Biochemist: The target is an IPExxxVDY family protein from Hymenobacteraceae.

Target sequence: MRTHRLNIEYDYSFDLYGLVTSVKDYKLAWVLNRLLDLRLTKQKDLCYDLFGKDRLLISNFQYITEYSEVRLFRNRALGSPTLRKPFLLPDIKEYDYVLQITGAMQQLHPQELTKKLLRVPLVQYVKKFDPLTLKFKENLIF

Starting minibinder: DLEAFYRSLSFNQRKMLRQILSAMILAAEMARNGEAGTAEYKRLAAEIAANTVQFMEHVIRRRRRQSGEPQ

Modelled complex:
């Protein structure tokens, strides 16, 4: 007797990097485009509803092709001085930007990608994270 | 127009949709095999219905998140 269950699950198999840098998001996106041969373009701010009336506005860039989705986020929310946790990923609030890579671009070896990112003199630190270890990983599900 | 809808979905959303479609195909095969009266078939059909609603709600919420509009 076969048992079949249908339960839609979120896919957390994407690659996730935190970046520490003092540069502005447009400059970082431009550098990443040249370094990784991407066409990251600025998108309308993402709006995350919080409990109550508060909202989290997150600056983001994306490059989506048939085979890859690449997203760059500023981790600290815009114009939110009164929020208790004004971050896309509060778990890693010390990282200024979050880079999410899904699809064919994941074939890049993490050490190679980290080395490429650190060649940019403006990027001070980079770390790959396992999304499953983060409390706020659902914010990265599109 | 169906192709346009599918191409508008993220990779995650396409994966969700494929899971639902696979279950629908299985349910159709069960019906052709005379199993439409079974408890297993009825449970699968209910799961398909519930997950389809959940999928559409997910797509709507993500579109609102990406549009920057308040809810």
């Amino acid at each position: 007797m076969r048992t079949h269950r249908l339960n839609i699950e979120y896919d957390y198999s994407f690659d996730l990097y935190g970046l520490v840098t003092s540069v502005k998001d447009y400059k970082l996106a431009w550098v990443l485009n040249r370094l990784l041969d991407l066409r990251l373009t600025k998108q309308k701010d993402l709006c995350y509803d919080l409990f109550g009336k508060d909202r989290l506005l997150i600056s983001n860039f994306q490059y989506i092709t048939e085979y890859s989705e690449v997203r760059l986020f500023r981790n600290r929310a815009l114009g939110s001085p009164t929020l208790r946790k004004p971050f896309l990923l509060p778990d890693i609030k010390e990282y200024d930007y979050v880079l999410q890579i899904t699809g064919a671009m994941q074939q890049l070896h993490p050490q190679e990608l980290t080395k490429k990112l650190l060649r940019v003199p403006l990027v001070q630190y980079v770390k790959k994270f396992d999304p499953l270890t983060l409390k706020f990983k659902e914010n990265l599900i599109f | 127009d169906l192709e346009a809808f599918y191409r508008s979905l993220s990779f995650n959303q396409r994966k969700m949709l494929r899971q639902i479609l696979s279950a629908m195909i299985l349910a159709a095969e069960m019906a052709r095999n005379g199993e439409a009266g079974t408890a297993e078939y009825k449970r699968l059909a209910a799961e398909i219905a519930a997950n389809t609603v959940q999928f559409m709600e997910h797509v709507i919420r993500r579109r609102r998140r990406q549009s920057g509009e308040p809810q």

None of these binders has been made or assayed, so all structures and binding effects are predictions.

What does R65G do in the first round?

Structural biologist: Binder Arg65 rests against target Leu46 and Tyr48 and hydrogen-bonds to the backbones of Cys47, Asn139 and Ile141. With glycine, predicted binding is reduced, so the starting design stays. Only the backbone-to-backbone bond to Cys47 survives at this position, suggesting that the side chain provides useful contact.

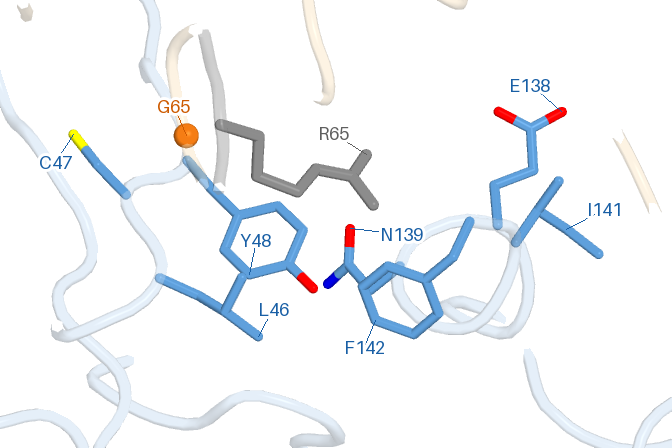
R65G is shown with the old side chain in gray, the new residue in orange, and target residues including Leu46, Cys47 and Tyr48 in blue. Each close-up shows one of several predicted models, with close polar atoms joined by dashes; some don't hold up in repeat predictions, and the text doesn't count them.

Biochemist: What about L44F, in the binder's third helix?

Structural biologist: Leu44 lies against target His4. The mutant is a better predicted binder and becomes the best design so far. Phe44 reaches both His4 and Arg5, probably because a broad ring suits their flat side chains. Binder Met30 and Glu40 also pick up contacts with His4.

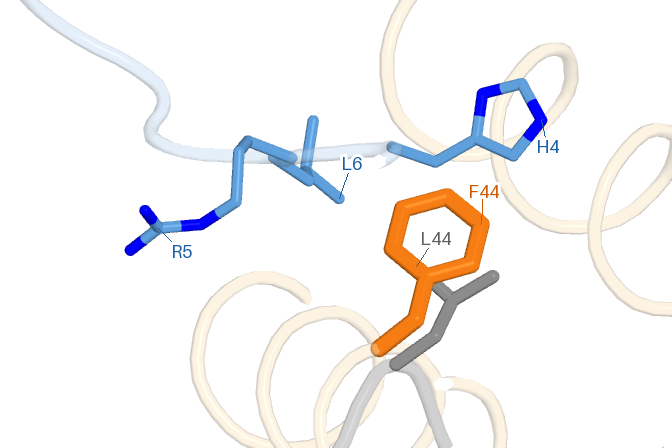
L44F is shown with target His4, Arg5 and Leu6.

Biochemist: And E47D, a turn further along?

Structural biologist: Glu47 forms a salt bridge with target Arg5 and a hydrogen bond to the Leu6 backbone. Computed binding goes up, and the mutation is kept. Asp47 preserves both interactions and also nestles against Leu6. The shorter acid may fit more snugly, although binder Arg43 loses its bond to target His4 and binder Ile48 leaves Leu6.

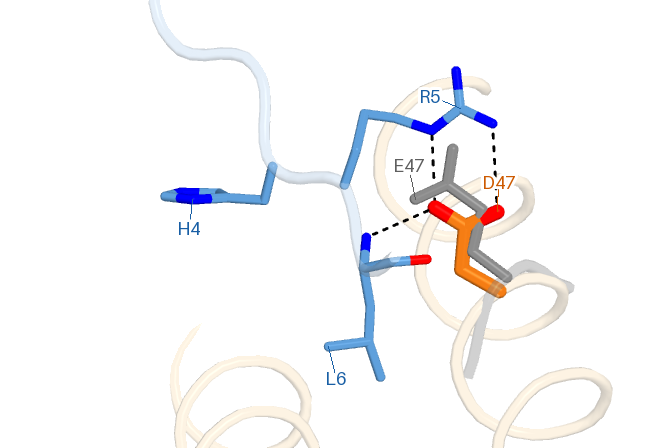
E47D is shown with target His4, Arg5 and Leu6.

Biochemist: How do N51V and P70D fare together?

Structural biologist: Asn51 touches target Leu6 and Ile8 and hydrogen-bonds to their backbones, while Pro70, in the binder's tail, leans on target Arg55. The pair gives a poorer predicted binder and is dropped. Val51 touches target Leu6, Asn7 and Ile8, but its side chain cannot hydrogen-bond, and Asp70 finds no lasting partner. Either loss could be responsible.

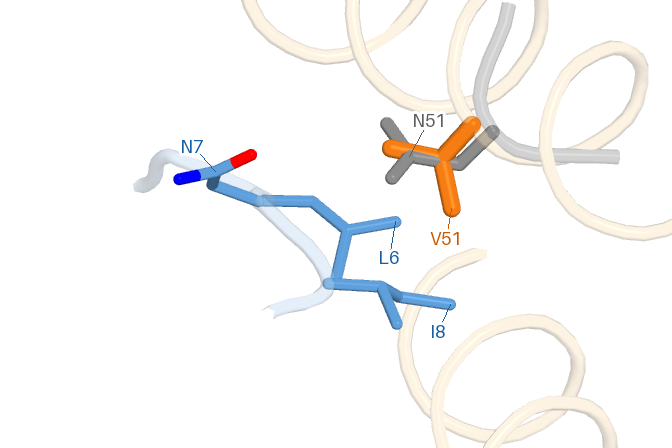
N51V is shown with target Leu6, Asn7 and Ile8.

Biochemist: What happens with E40D and Q54K, both in the third helix?

Structural biologist: Glu40 grazes target Arg2, and Gln54 has no consistent contact. Predicted binding is improved, and both carry forward. Asp40 sits against target Thr3 and His4, hydrogen-bonding to the histidine's backbone and side chain. Lys54 lies along target Ile8 and bonds to its backbone. Both plausibly help secure this loop, but their contributions cannot be separated.

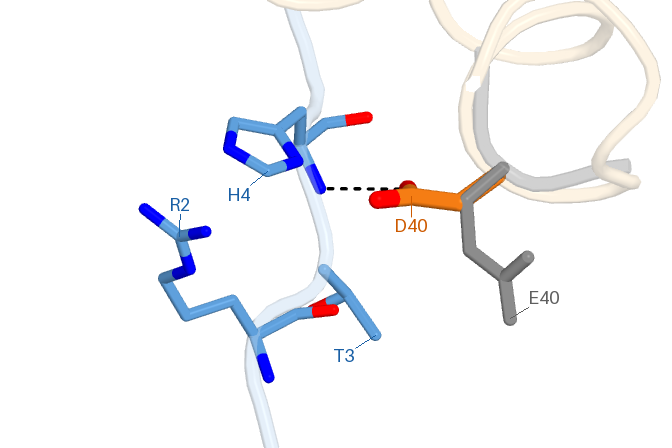
E40D is shown with target Arg2, Thr3 and His4.

Biochemist: And R43Q, in the same helix?

Structural biologist: Arg43 touches target Arg5, putting like charges close together. Predicted binding is essentially unchanged, so arginine stays. Gln43 still touches Arg5, and removing the charge brings no evident benefit, which suggests that the repulsion costs little.

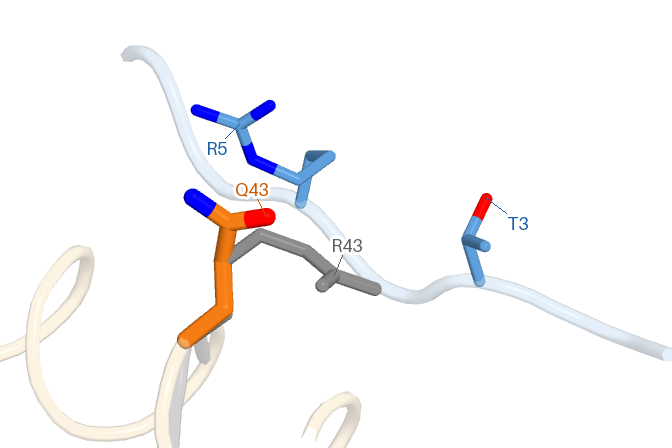
R43Q is shown with target Thr3 and Arg5.

Biochemist: What does S10I do in the loop before the binder's second helix?

Structural biologist: Ser10 contacts target Phe142 and hydrogen-bonds to its backbone. Computed binding goes down, and serine is retained. Ile10 still meets Phe142 but has no hydroxyl, and its larger nonpolar surface apparently cannot make up for the missing bond.

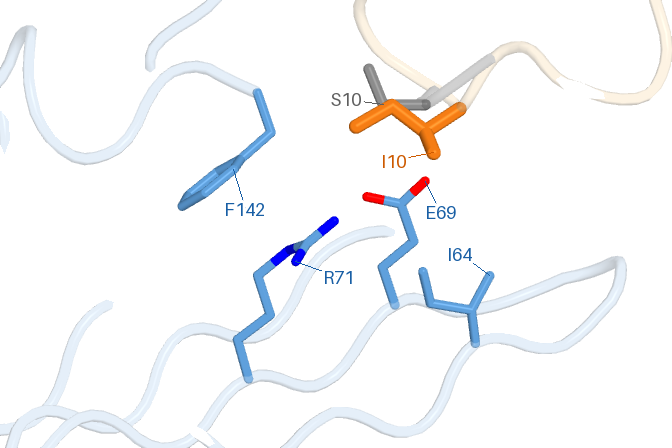
S10I is shown with target Ile64, Glu69, Arg71 and Phe142.

Biochemist: How about L26K, within the second helix?

Structural biologist: Leu26 rests on target His4. Computed binding stays about level, and the mutation is not adopted. Lys26 keeps that contact, perhaps because the hydrocarbon part of lysine can stand in for leucine.

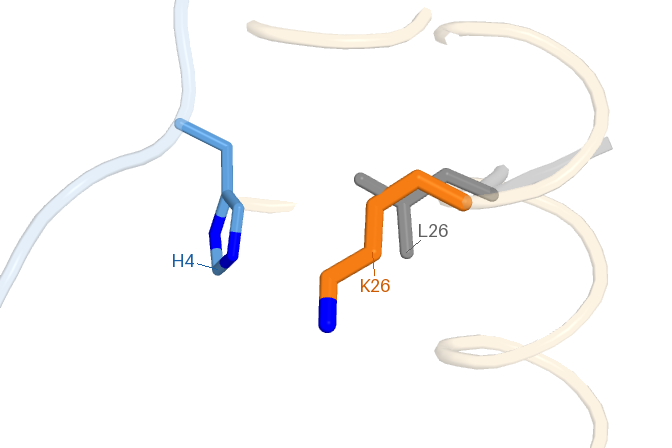
L26K is shown with target His4.

Biochemist: What comes of the round with R43E?

Structural biologist: Arg43 again starts beside target Arg5. Predicted binding is sharply reduced, so the best design so far stands. Glu43 forms a salt bridge with target Arg2 rather than Arg5. Binder Asp40 gains hydrogen bonds to target Thr3 but loses its bond to the His4 backbone. Since neutral glutamine is tolerated, the negative charge may draw this loop into a less favorable arrangement.

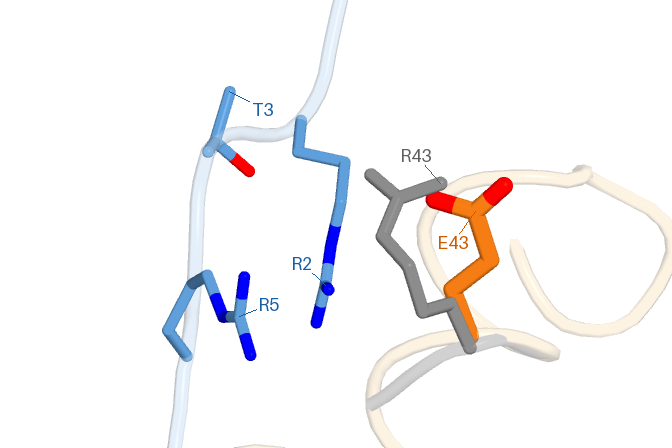
R43E is shown with target Arg2, Thr3 and Arg5.

Biochemist: And M16I combined with Q71R?

Structural biologist: Met16, in the second helix, touches target Ile8, and the binder's terminal Gln71 touches target Asp49. This is a much poorer predicted binder, and neither mutation is kept. Ile16 still meets Ile8, while Arg71 only brushes Asp49. Binder Asn51 and Lys54 lose their bonds to the Ile8 backbone. Branched isoleucine might displace that segment, but neither mutation is seen alone.

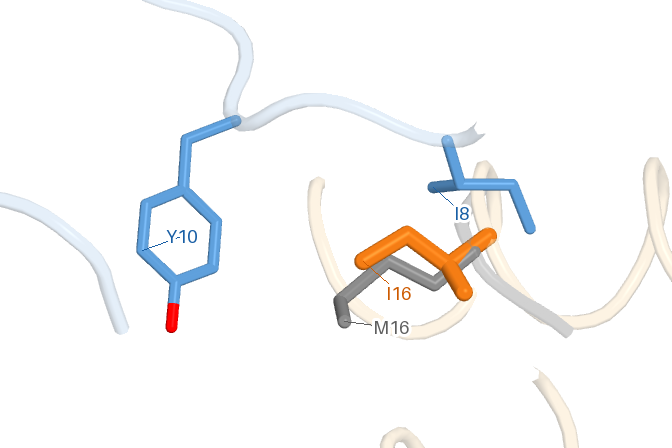
M16I is shown with target Ile8 and Tyr10.

Biochemist: What is the effect of F44N?

Structural biologist: Phe44 covers target His4 and Arg5. Computed binding goes down steeply, so phenylalanine remains. Asn44 makes no persistent contact with the target, and is probably too small and polar to replace the ring.

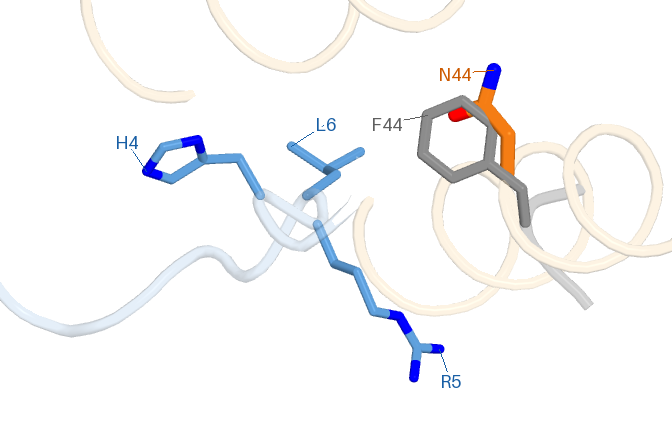
F44N is shown with target His4, Arg5 and Leu6.

Biochemist: Back in the tail, what about P70Q?

Structural biologist: Pro70 sits against target Arg55. Predicted binding is greatly reduced, and proline stays. Gln70 trades that contact for a hydrogen bond to target Asp49, and binder Arg62 loses its bond to target Ile141. Proline's rigidity may help position the tail, though the contacts alone hardly explain so large an effect.

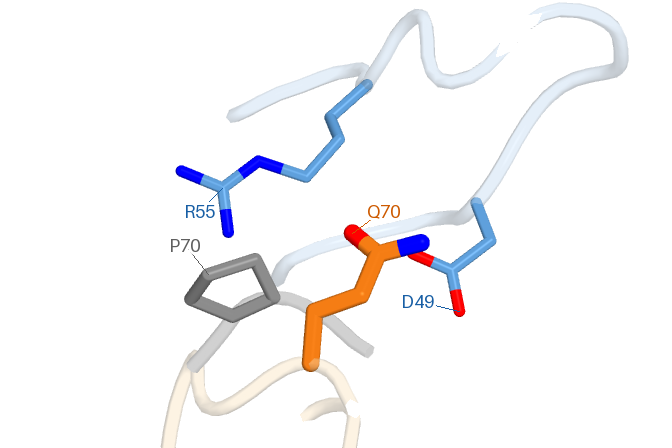
P70Q is shown with target Asp49 and Arg55.

Biochemist: How does R65I compare with the best design so far?

Structural biologist: Arg65, late in the third helix, lies on target Leu46 and Tyr48 and bonds to the Cys47, Asn139 and Ile141 backbones. Predicted binding is about the same, and arginine is retained. Ile65 loses the Asn139 and Ile141 bonds but keeps the Cys47 bond and fits against Leu46, Cys47 and Tyr48. Set beside glycine, this suggests that covering that strand matters more than arginine's polar tip.

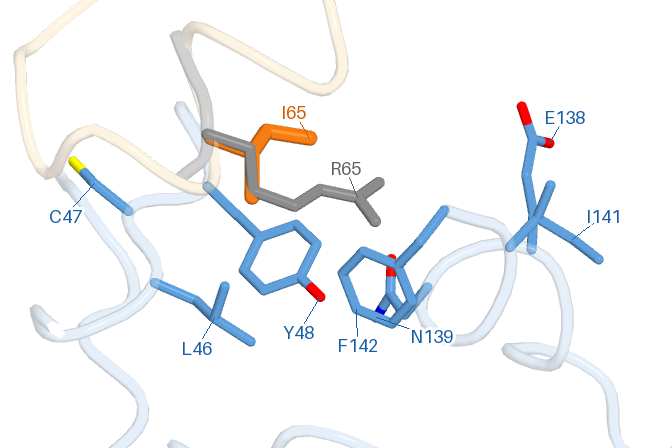
R65I is shown with target residues including Leu46, Cys47, Tyr48, Asn139 and Ile141.

Biochemist: And N51L?

Structural biologist: Asn51 hydrogen-bonds to the backbones of target Leu6 and Ile8. Leucine makes a far poorer predicted binder and is set aside. It touches only Ile8 and forms neither bond. The side chains are roughly alike in shape, so the amide's ability to pair with backbone is probably what counts.

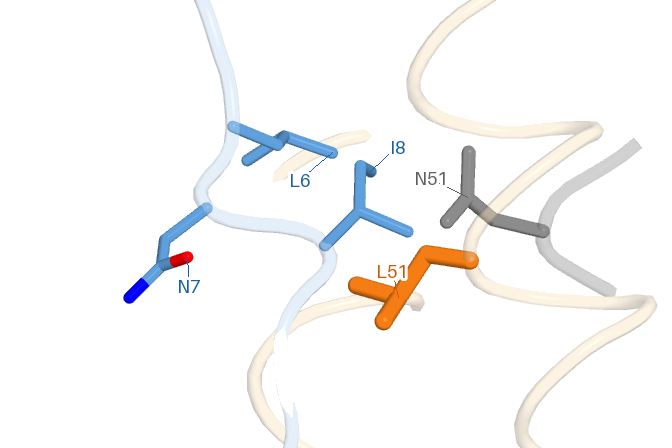
N51L is shown with target Leu6, Asn7 and Ile8.

Biochemist: What does F44E give?

Structural biologist: The Phe44 ring lies against target His4 and Arg5. With glutamate, computed binding goes down a long way, and the mutation is discarded. Glu44 finds no stable partner despite the nearby arginine, and binder Leu26 and Met30 lose touch with His4. As with asparagine, the missing ring seems the likely cause.

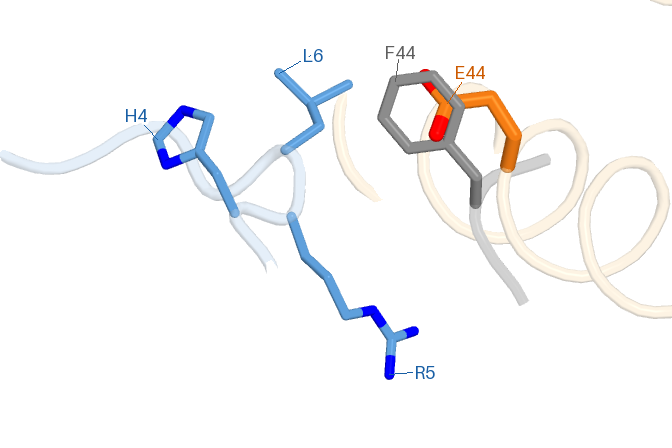
F44E is shown with target His4, Arg5 and Leu6.

Biochemist: What about K15M, in the second helix?

Structural biologist: Lys15 forms a salt bridge with target Asp11. Predicted binding is strongly reduced, so lysine stays. Uncharged Met15 has no regular target contact, and binder Phe11 loses its packing against target Glu66, Tyr67 and Ser68. The charge pair may anchor this end of the helix.

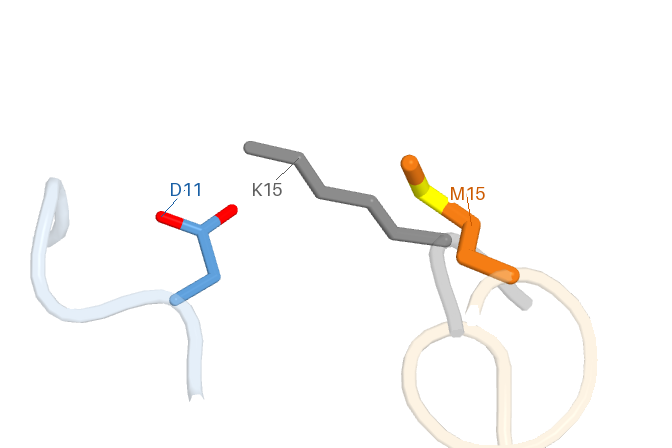
K15M is shown with target Asp11.

Biochemist: And N51V together with Q71K?

Structural biologist: Asn51 bonds to the target's Leu6 and Ile8 backbones, and Gln71 rests on target Asp49. The result is a much poorer predicted binder, and neither mutation carries forward. Val51 touches Leu6 and Ile8 without the hydrogen bonds, Lys71 only skims target Asp49 and Arg55, and binder Phe11 again loses packing. The leucine result makes position 51 a likely contributor, but Q71K may share the blame.

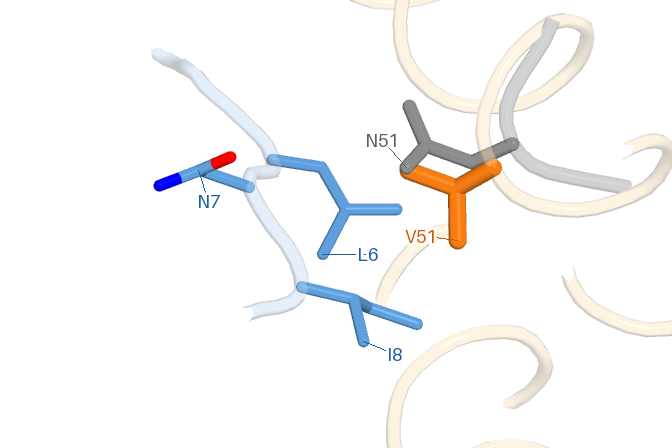
N51V is shown beside target Leu6, Asn7 and Ile8.

Biochemist: Which design is best overall?

Structural biologist: The one carrying E40D, L44F, E47D and Q54K. It is a far better predicted binder than the start, and its interface is modelled with confidence.

Final sequence: DLEAFYRSLSFNQRKMLRQILSAMILAAEMARNGEAGTADYKRFAADIAANTVKFMEHVIRRRRRQSGEPQ

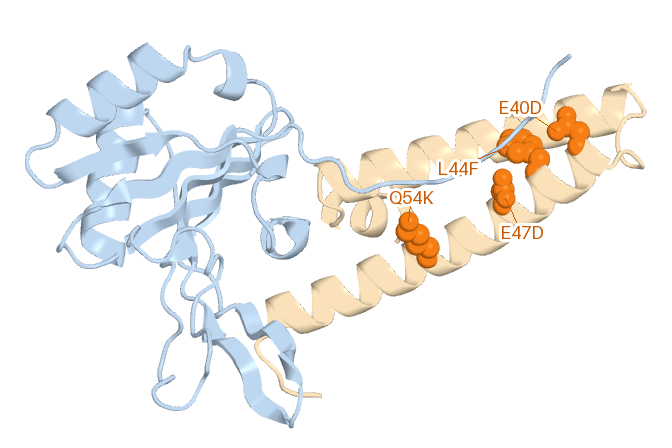
The final complex is shown with the target in pale blue, the binder in pale orange, and the side chains that differ from the start as orange spheres.

Biochemist: So what does this target want from a binder?

Structural biologist: The predictions favor holding the target's N-terminal loop by both its side chains and its backbone. On the binder, that means an aromatic ring at 44 against target His4 and Arg5, a short acid at 47 paired with Arg5, asparagine at 51 for the Leu6 and Ile8 backbones, and a positive charge at 15 for Asp11. Binder Asp40 and Lys54 are favored as a pair.

Elsewhere, the predictions prefer a small hydrogen-bonding side chain at binder position 10 for target Phe142, proline at 70 beside target Arg55, and enough bulk at 65 to cover target Leu46 and Tyr48. The binder tolerates lysine at 26, glutamine at 43 and isoleucine at 65. The predictions argue against glutamate at 43, asparagine or glutamate at 44, glycine at 65, and nonpolar replacements for the polar side chains at 10, 15 and 51.